# Designing a minibinder for a DUF2948 domain protein

The starting design is an 89-residue minibinder modelled against a DUF2948 domain-containing protein from Alphaproteobacteria.

Target: MVNKIKNKKINDNNYFPLKLRAEDDKDLEVLSECLFESVCLEREMKFLKEEKTFLMCFDRFTWEISGLSSEKLLQVQCILQVDYVNSVLADGLFKSNVNPLYSLISIAYSEKYLIFSFDRGAALTLEISKLRLFIEDIGNPIWPATVPSRKKGISI

Starting binder: MRRLSERFSGYFEGFSTEELIEIMESQLEHMVEIFGEEQAERLKRLRELFEKAKSSPDPKEEFREFLEEYYDLSHLVFLRYIEERIRKR

Predicted complex (target, then binder):
Amino acid sequence: MVNKIKNKKINDNNYFPLKLRAEDDKDLEVLSECLFESVCLEREMKFLKEEKTFLMCFDRFTWEISGLSSEKLLQVQCILQVDYVNSVLADGLFKSNVNPLYSLISIAYSEKYLIFSFDRGAALTLEISKLRLFIEDIGNPIWPATVPSRKKGISI
Amino acid sequence: MRRLSERFSGYFEGFSTEELIEIMESQLEHMVEIFGEEQAERLKRLRELFEKAKSSPDPKEEFREFLEEYYDLSHLVFLRYIEERIRKR
Repeated sequence: MVNKIKNKKINDNNYFPLKLRAEDDKDLEVLSECLFESVCLEREMKFLKEEKTFLMCFDRFTWEISGLSSEKLLQVQCILQVDYVNSVLADGLFKSNVNPLYSLISIAYSEKYLIFSFDRGAALTLEISKLRLFIEDIGNPIWPATVPSRKKGISI
Repeated sequence: MRRLSERFSGYFEGFSTEELIEIMESQLEHMVEIFGEEQAERLKRLRELFEKAKSSPDPKEEFREFLEEYYDLSHLVFLRYIEERIRKR
């Protein structure tokens, strides 16, 4: 019975749940690439001030699965944890009734600031005393995805 | 401006209707495994939205409402993760 298609073609080759720790600039570059154009909702960000911990939930694209077209990349729910956080400054987030959904462009670290840059110019700036991030996939990569909308030579 | 449901306008372009239905059924089953009776009313509504969309003449459009309800459950997964982290520490 050839037509009994399981999810394994959608969840297929070379997917392993992400579970990574980032403690230096090289680790952070890898993490930033894994999270490129990941989708985050404003309501899925939480600063646990007493623990100096910032938590974010992303739907990340499964960039690591080779052979899939960009139209059929999967997304998977993952948690990002940032340790040693003293304060959080949001710019362009949490300030309007508008669309609460943002696409992550990059994560950068300079001096004592970890900066998450999103589409539409939004940013989170975390003041940290030490670089330590942890990321873990917590869902299945069966989430239908739109094609990533970033195109070479198109900048807005 | 972009609302949560607007995220899905083109969302399904690379999938056949059959593939989409299978993906959405798998998403429904995933939430049932996570929550079970804990979120029985939300899961009942999610299943109703799934069946409504599956049987419609335009499933791709009708699954938008399913995804809205699905995202509310996904948010509860995040809150549960936070709650468990606080309880352990």

The binder's helix 3 lies across the target's strands, with Phe78 against the target's Glu44, Leu55, Cys57 and Ile79. Helix 1 and the N-terminal loop reach the target's loop from Asn140 to Thr146. All structures and outcomes here are computed, with no laboratory measurement behind them.

Each step makes replacements in the template, the best binder so far, and is compared with it.

## Helix 3 and the flanking contacts

How do Met1 to Thr, Arg2 to Tyr and Ser74 to Tyr alter the predicted interaction? They leave it about the same. Ser74 hydrogen-bonds to the target's Gln77. Tyr74 keeps the backbone bond and lays its ring against the target's Glu44, Cys57 and Asp59, while Tyr2 finds the target's Asn99 and Pro100. But the binder shifts and Arg85 loses its salt bridge to the target's Glu51, perhaps cancelling the gains. The starting design remains the template.

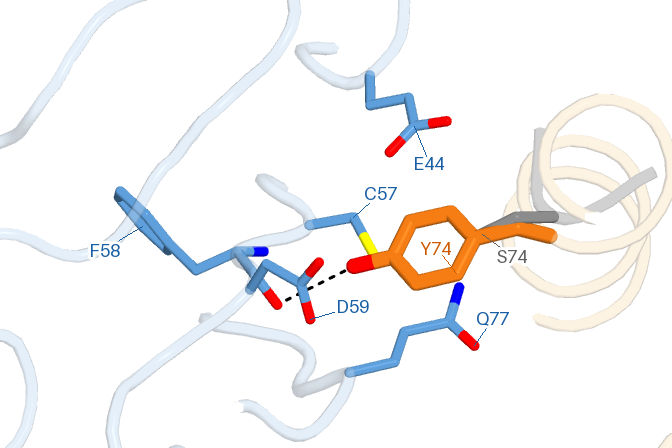
Ser74 to Tyr near the target's Glu44, Cys57, Asp59 and Gln77, with the old side chain gray, the new one orange and target residues blue. Dashes in these pictures mark polar contacts in a single prediction; the discussion ignores those that don't recur across predictions.

What are Met24 to Val, Tyr70 to Asn and Arg89 to Tyr likely to do to binding? Likely diminish it greatly, and no reliable binding geometry emerges. Met24 and Tyr70 have no lasting target contact in the template, and Arg89 only grazes the target's Glu51, so contacts do not explain the loss. The template stays.

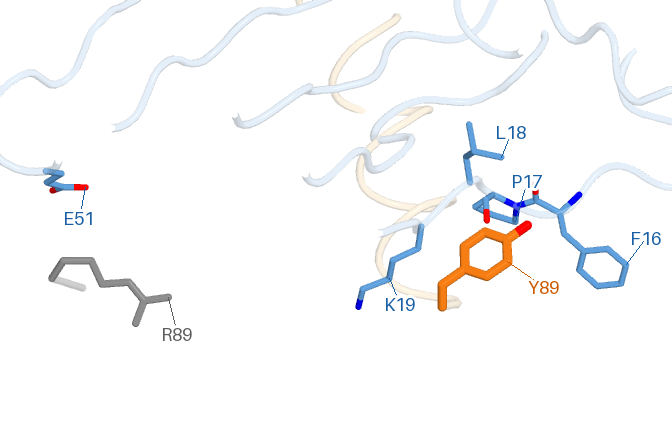
Arg89 to Tyr, overlaid on the template's pose, near the target's Phe16, Leu18, Lys19 and Glu51.

True or false: do Arg3 to Lys, Glu19 to Ile and Phe78 to Leu strengthen predicted binding? False; it gets much weaker, and the binder's placement becomes uncertain. Arg3 is peripheral, but Ile19 cannot keep the salt bridge from Glu19 to the target's Lys72, and leucine offers the strands less surface than phenylalanine. Either change could matter. None is kept.

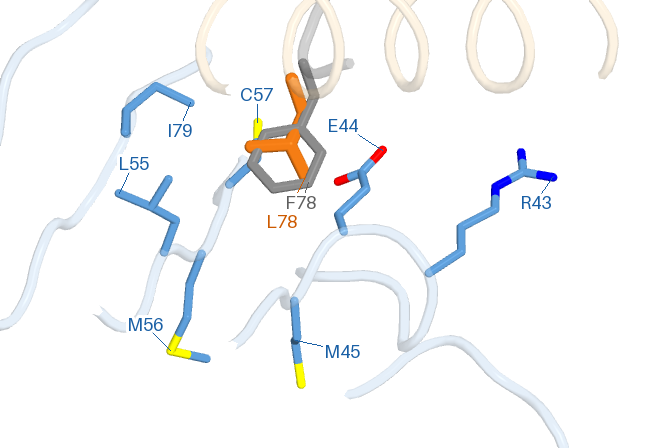
Phe78 to Leu beside the target's Glu44, Leu55, Cys57 and Ile79.

How do Gln27 to Trp, His75 to Lys and Arg85 to Gln affect the modelled interaction? It is sharply diminished, with no dependable pose. In the template, Gln27 rests on the target's Ile142, His75 lies against the target's Arg43 and hydrogen-bonds to its Glu44, and Arg85 pairs with its Glu51. Tryptophan may crowd the first site, and lysine may be repelled by Arg43, but the effects cannot be separated. The template is unchanged.

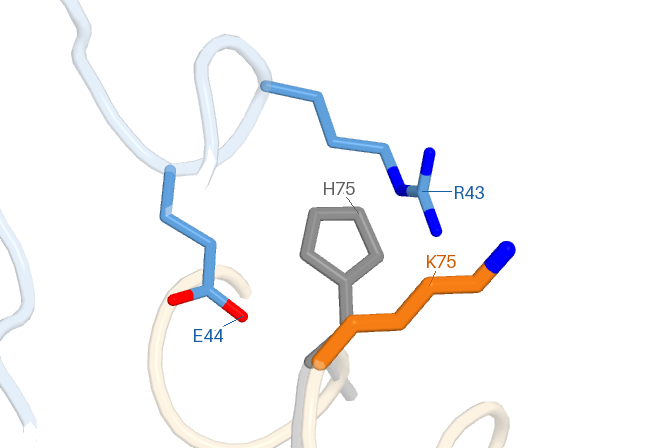
His75 to Lys beside the target's Arg43 and Glu44.

## The N-terminal loop and the strand face

What should Tyr11 to Phe, Phe15 to Ile and Met24 to Leu do to binding? They are expected to weaken it, and the complex cannot be modelled with confidence. The rings of Tyr11 and Phe15 both rest on the target's Pro144, and Tyr11 also covers its Ala145 and Thr146. Removing a hydroxyl from one and the ring from the other may loosen this patch. All three are dropped.

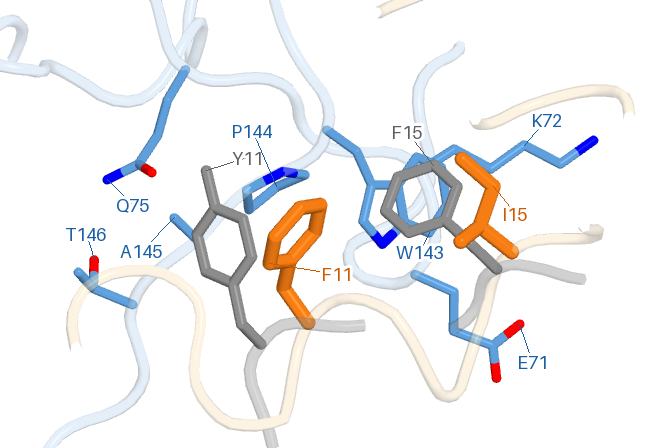
Tyr11 to Phe and Phe15 to Ile near the target's Lys72, Trp143, Pro144 and Thr146.

Is it true that Met1 to Tyr and Arg2 to Gln improve binding? No; predicted binding gets weaker and the pose is in doubt. Met1 only brushes the target's Val98 and Asn99, and Arg2 has no regular partner, so the contacts offer no explanation. The template stands.

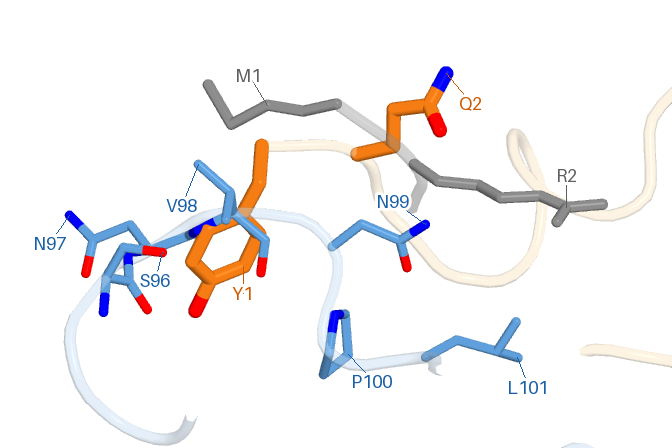
Met1 to Tyr and Arg2 to Gln, overlaid on the template's pose, near the target's Val98, Asn99 and Pro100.

How do Tyr70 to Met and Phe78 to Met change the computed interaction? It is greatly diminished, leaving no trustworthy placement. Methionine is hydrophobic but flexible, and may cover the target's Leu55, Cys57 and Ile79 less well than a flat ring. Both positions have now lost their rings in two very poor variants, though never alone. Neither replacement is kept.

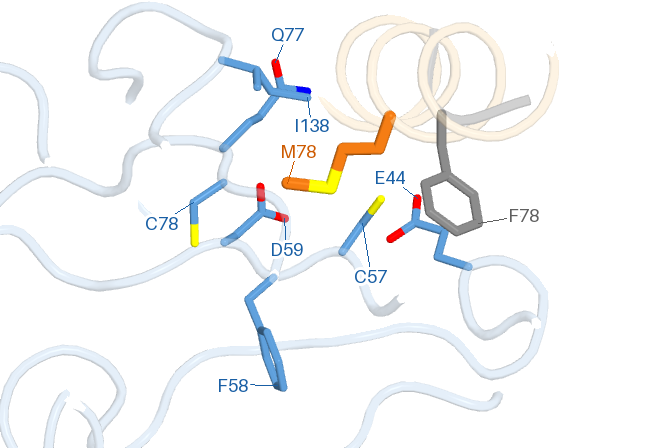
Phe78 to Met with the target's Glu44, Cys57, Asp59 and Gln77.

What are Arg2 to Lys and Ile86 to Tyr likely to do? Likely nothing much to binding. Lys2 just reaches the target's Val98. Where Ile86 skims the target's Leu48 and Glu51, Tyr86 settles on its Leu48, Thr53 and Leu55 and hydrogen-bonds to its Gln81. The binder moves, however, parting Arg7 from the target's Leu101 and Arg85 from its Glu51, which may offset the added packing. The template stays.

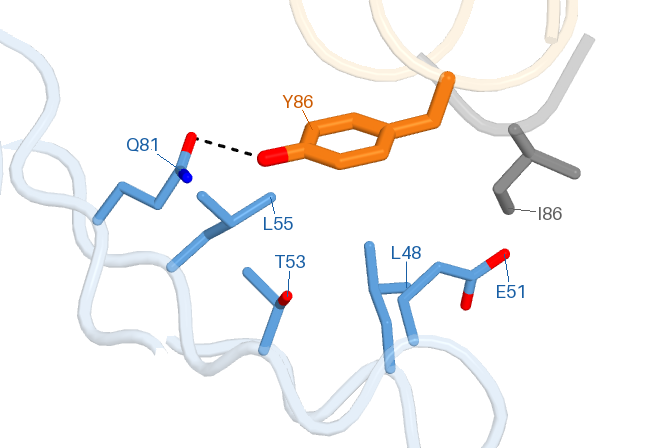
Ile86 to Tyr among the target's Leu48, Thr53, Leu55 and Gln81.

## Around the target's Pro144

True or false: do Tyr11 to Phe and Gln27 to Ile tighten predicted binding? False; it weakens, and no convincing pose is found. Both replacements remove polar groups beside the target's loop, at Pro144 and Ile142 respectively. The loop's backbone may prefer polar neighbours, although neither side chain hydrogen-bonds to it in the template. Both are set aside.

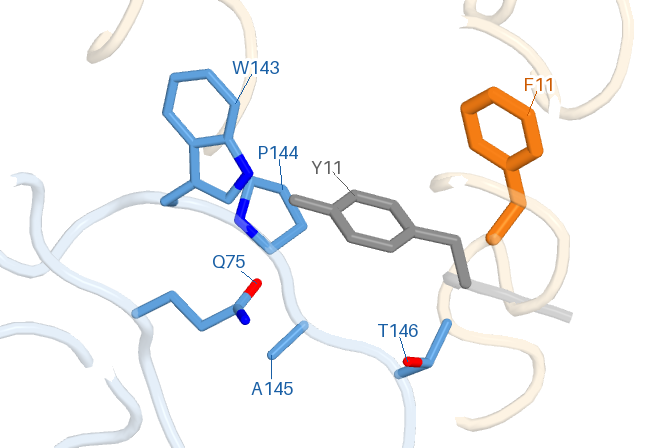
Tyr11 to Phe, overlaid on the template's pose, by the target's Trp143, Pro144, Ala145 and Thr146.

How do Arg2 to Glu and Tyr11 to Arg alter the modelled interaction? It is essentially unaltered. Arg11 keeps the contact with the target's Pro144 but gives up its Ala145 and Thr146, while Glu2 forms a salt bridge with the target's Arg150. The binder shifts, bringing Phe15 onto the target's Leu74. A ring at position 11 therefore seems dispensable, at least alongside Glu2. The template is retained.

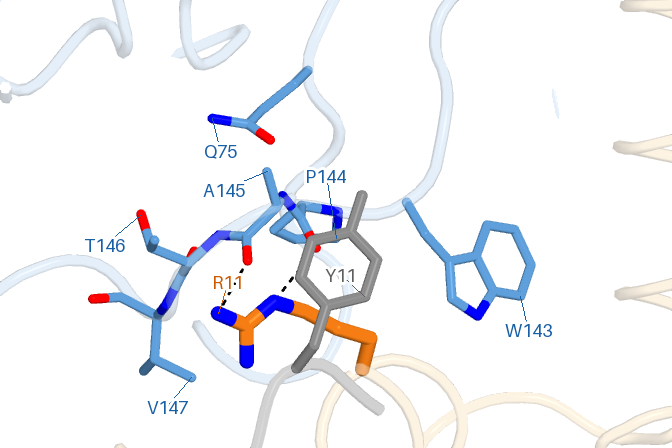
Tyr11 to Arg by the target's Trp143, Pro144, Ala145 and Thr146.

What are Met1 to Ile and Tyr11 to Trp likely to do to binding? Likely diminish it, with the binder's position unresolved. Met1 hardly meets the target, whereas Tyr11 lies along its Pro144 to Thr146. Tyrosine and arginine both end in a polar group, which phenylalanine and tryptophan lack at their tips. That could explain the pattern at position 11, though other replacements always accompany these. The template stays.

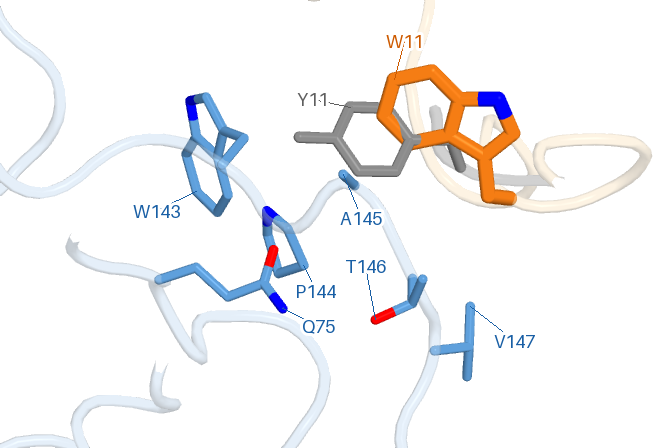
Tyr11 to Trp by the target's Trp143, Pro144, Thr146 and Val147.

## The chain ends and helix 1

Is it true that Arg2 to Trp, Arg3 to Ile and Arg85 to Thr strengthen binding? Yes, predicted binding improves. In place of two largely idle arginines, Trp2 meets the target's Asn99 and Ile3 its Asn99 and Leu101. Thr85 trades the bonds to the target's Glu51 and Gln81 for packing on its Leu48 and Leu55, which suits a small side chain with a methyl group. As the binder shifts, Ile23 reaches the target's Ile142 and Gln27 hydrogen-bonds to its Asn140 backbone. Better hydrophobic contact may be the reason, but no replacement can take the credit alone. This design becomes the template.

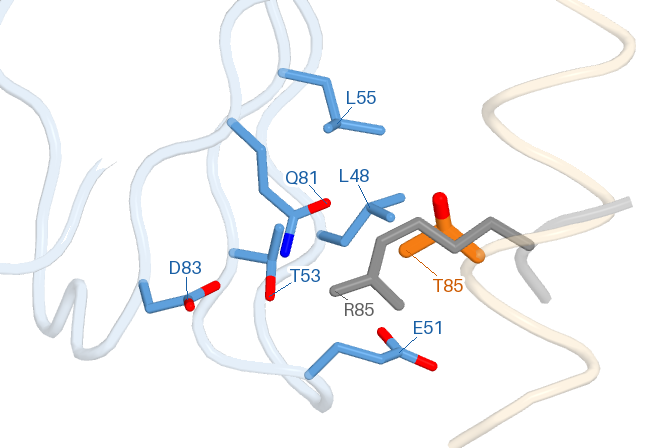
Arg85 to Thr near the target's Leu48, Glu51, Leu55 and Gln81.

How do Ser26 to Gln, His30 to Tyr and Tyr81 to Asn affect the predicted interaction? It is greatly diminished. Gln26 loses the hydrogen bond from Ser26 to the target's Asn11, while Tyr30 preserves the bond from His30 to the target's Ile138 backbone. Asn81 still touches the target's Ile79 but no longer its Leu55, and His75 stops packing against its Glu44. A small polar residue at 81 probably suits these hydrophobic strands poorly. The template stays.

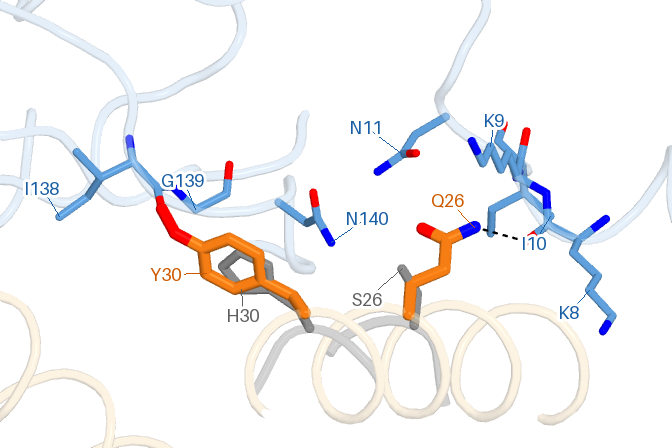
His30 to Tyr and Ser26 to Gln near the target's Ile10, Asn11, Ile138 and Asn140.

What should Arg7 to Asn, Phe15 to His and Ile82 to Met do to binding? They are expected to weaken it severely. Position 7 loses only a faint contact, and Met82 keeps the target's Lys46, Leu48 and Leu55. The more polar His15, however, leaves the target's Lys72, Leu74 and Trp143, where Phe15 sits. The pose shifts, separating Glu19 from the target's Lys72 and Ile23 from its Ile142. Position 15 is a plausible but unproven cause, and nothing is kept.

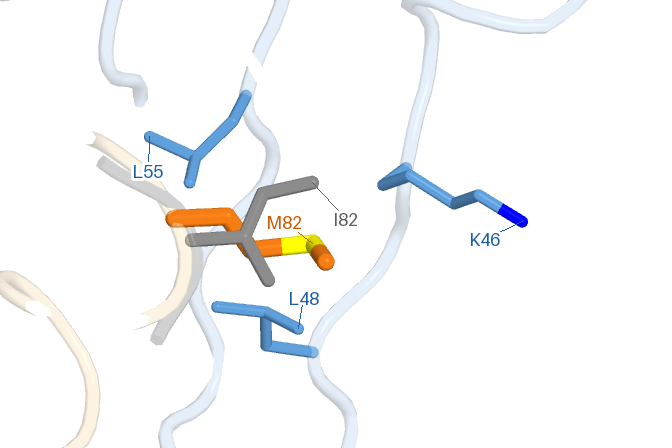
Ile82 to Met against the target's Lys46, Leu48 and Leu55.

True or false: do Leu28 to Ile and Lys88 to Arg strengthen predicted binding? True, and by a wide margin. Neither position has a lasting target contact before or after, so the effect is presumably indirect and its cause is unclear. Elsewhere, Phe8 gains the target's Leu101, Tyr11 forms a backbone hydrogen bond with its Pro144, and the Ser26 backbone bonds to its Asn140. Both replacements are carried forward.

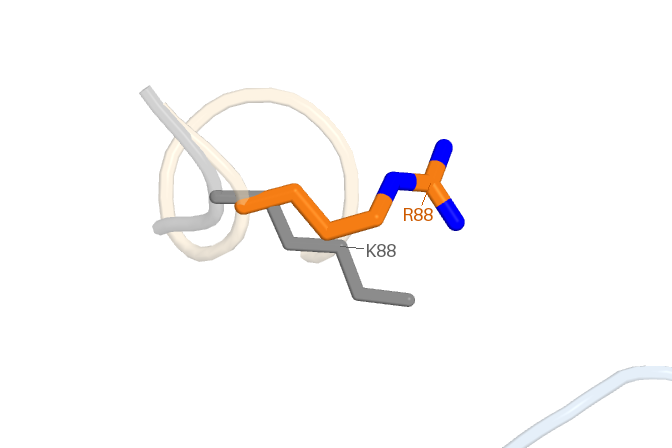
Lys88 to Arg, with no target residue close enough to be drawn.

## The whole interface

The best design carries Arg2 to Trp, Arg3 to Ile, Leu28 to Ile, Arg85 to Thr and Lys88 to Arg. It is predicted to bind far better than the start, with a confidently modelled interface.

Final binder: MWILSERFSGYFEGFSTEELIEIMESQIEHMVEIFGEEQAERLKRLRELFEKAKSSPDPKEEFREFLEEYYDLSHLVFLRYIEETIRRR

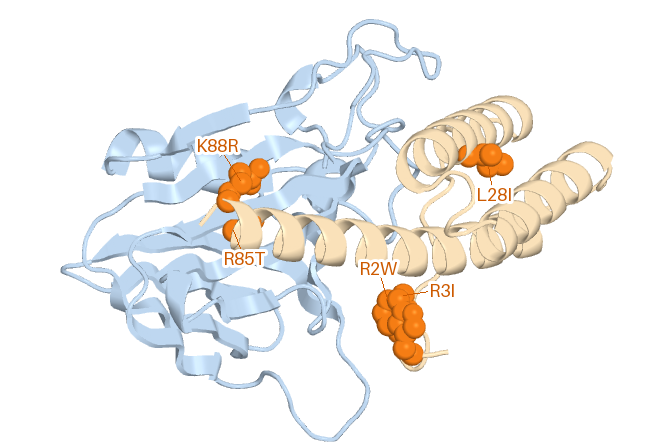
The final complex, with the target pale blue, the binder pale orange and side chains that differ from the start as orange spheres.

On the target's strands, the predictions favor aromatic binder residues at 78 and 81 over Leu55 and Ile79, and Thr85 against the target's Leu48 and Leu55. At the edge of this patch, the binder's Asp72 and His75 supply polar partners for the target's Arg43 and Glu44.

Around the target's Ile142 and Trp143, they favor hydrophobic cover, which in the final model comes from binder residues including Ile23, Met24, Phe66 and Tyr70. The binder's polar Ser26 and Gln27 bond to the target's Asn140, and Tyr11 lies on its Pro144. The binder's Phe15 and Glu19 hold the target's Leu74 and Lys72, and Trp2 rests on its Arg43 and Pro100.

With the caution that no replacement is tested alone, the predictions argue against removing the binder's rings at 15, 70, 78 or 81, putting Phe or Trp at 11, or making 27 hydrophobic. They also favor judging the whole pose, since a larger side chain can add local contacts without improving predicted binding.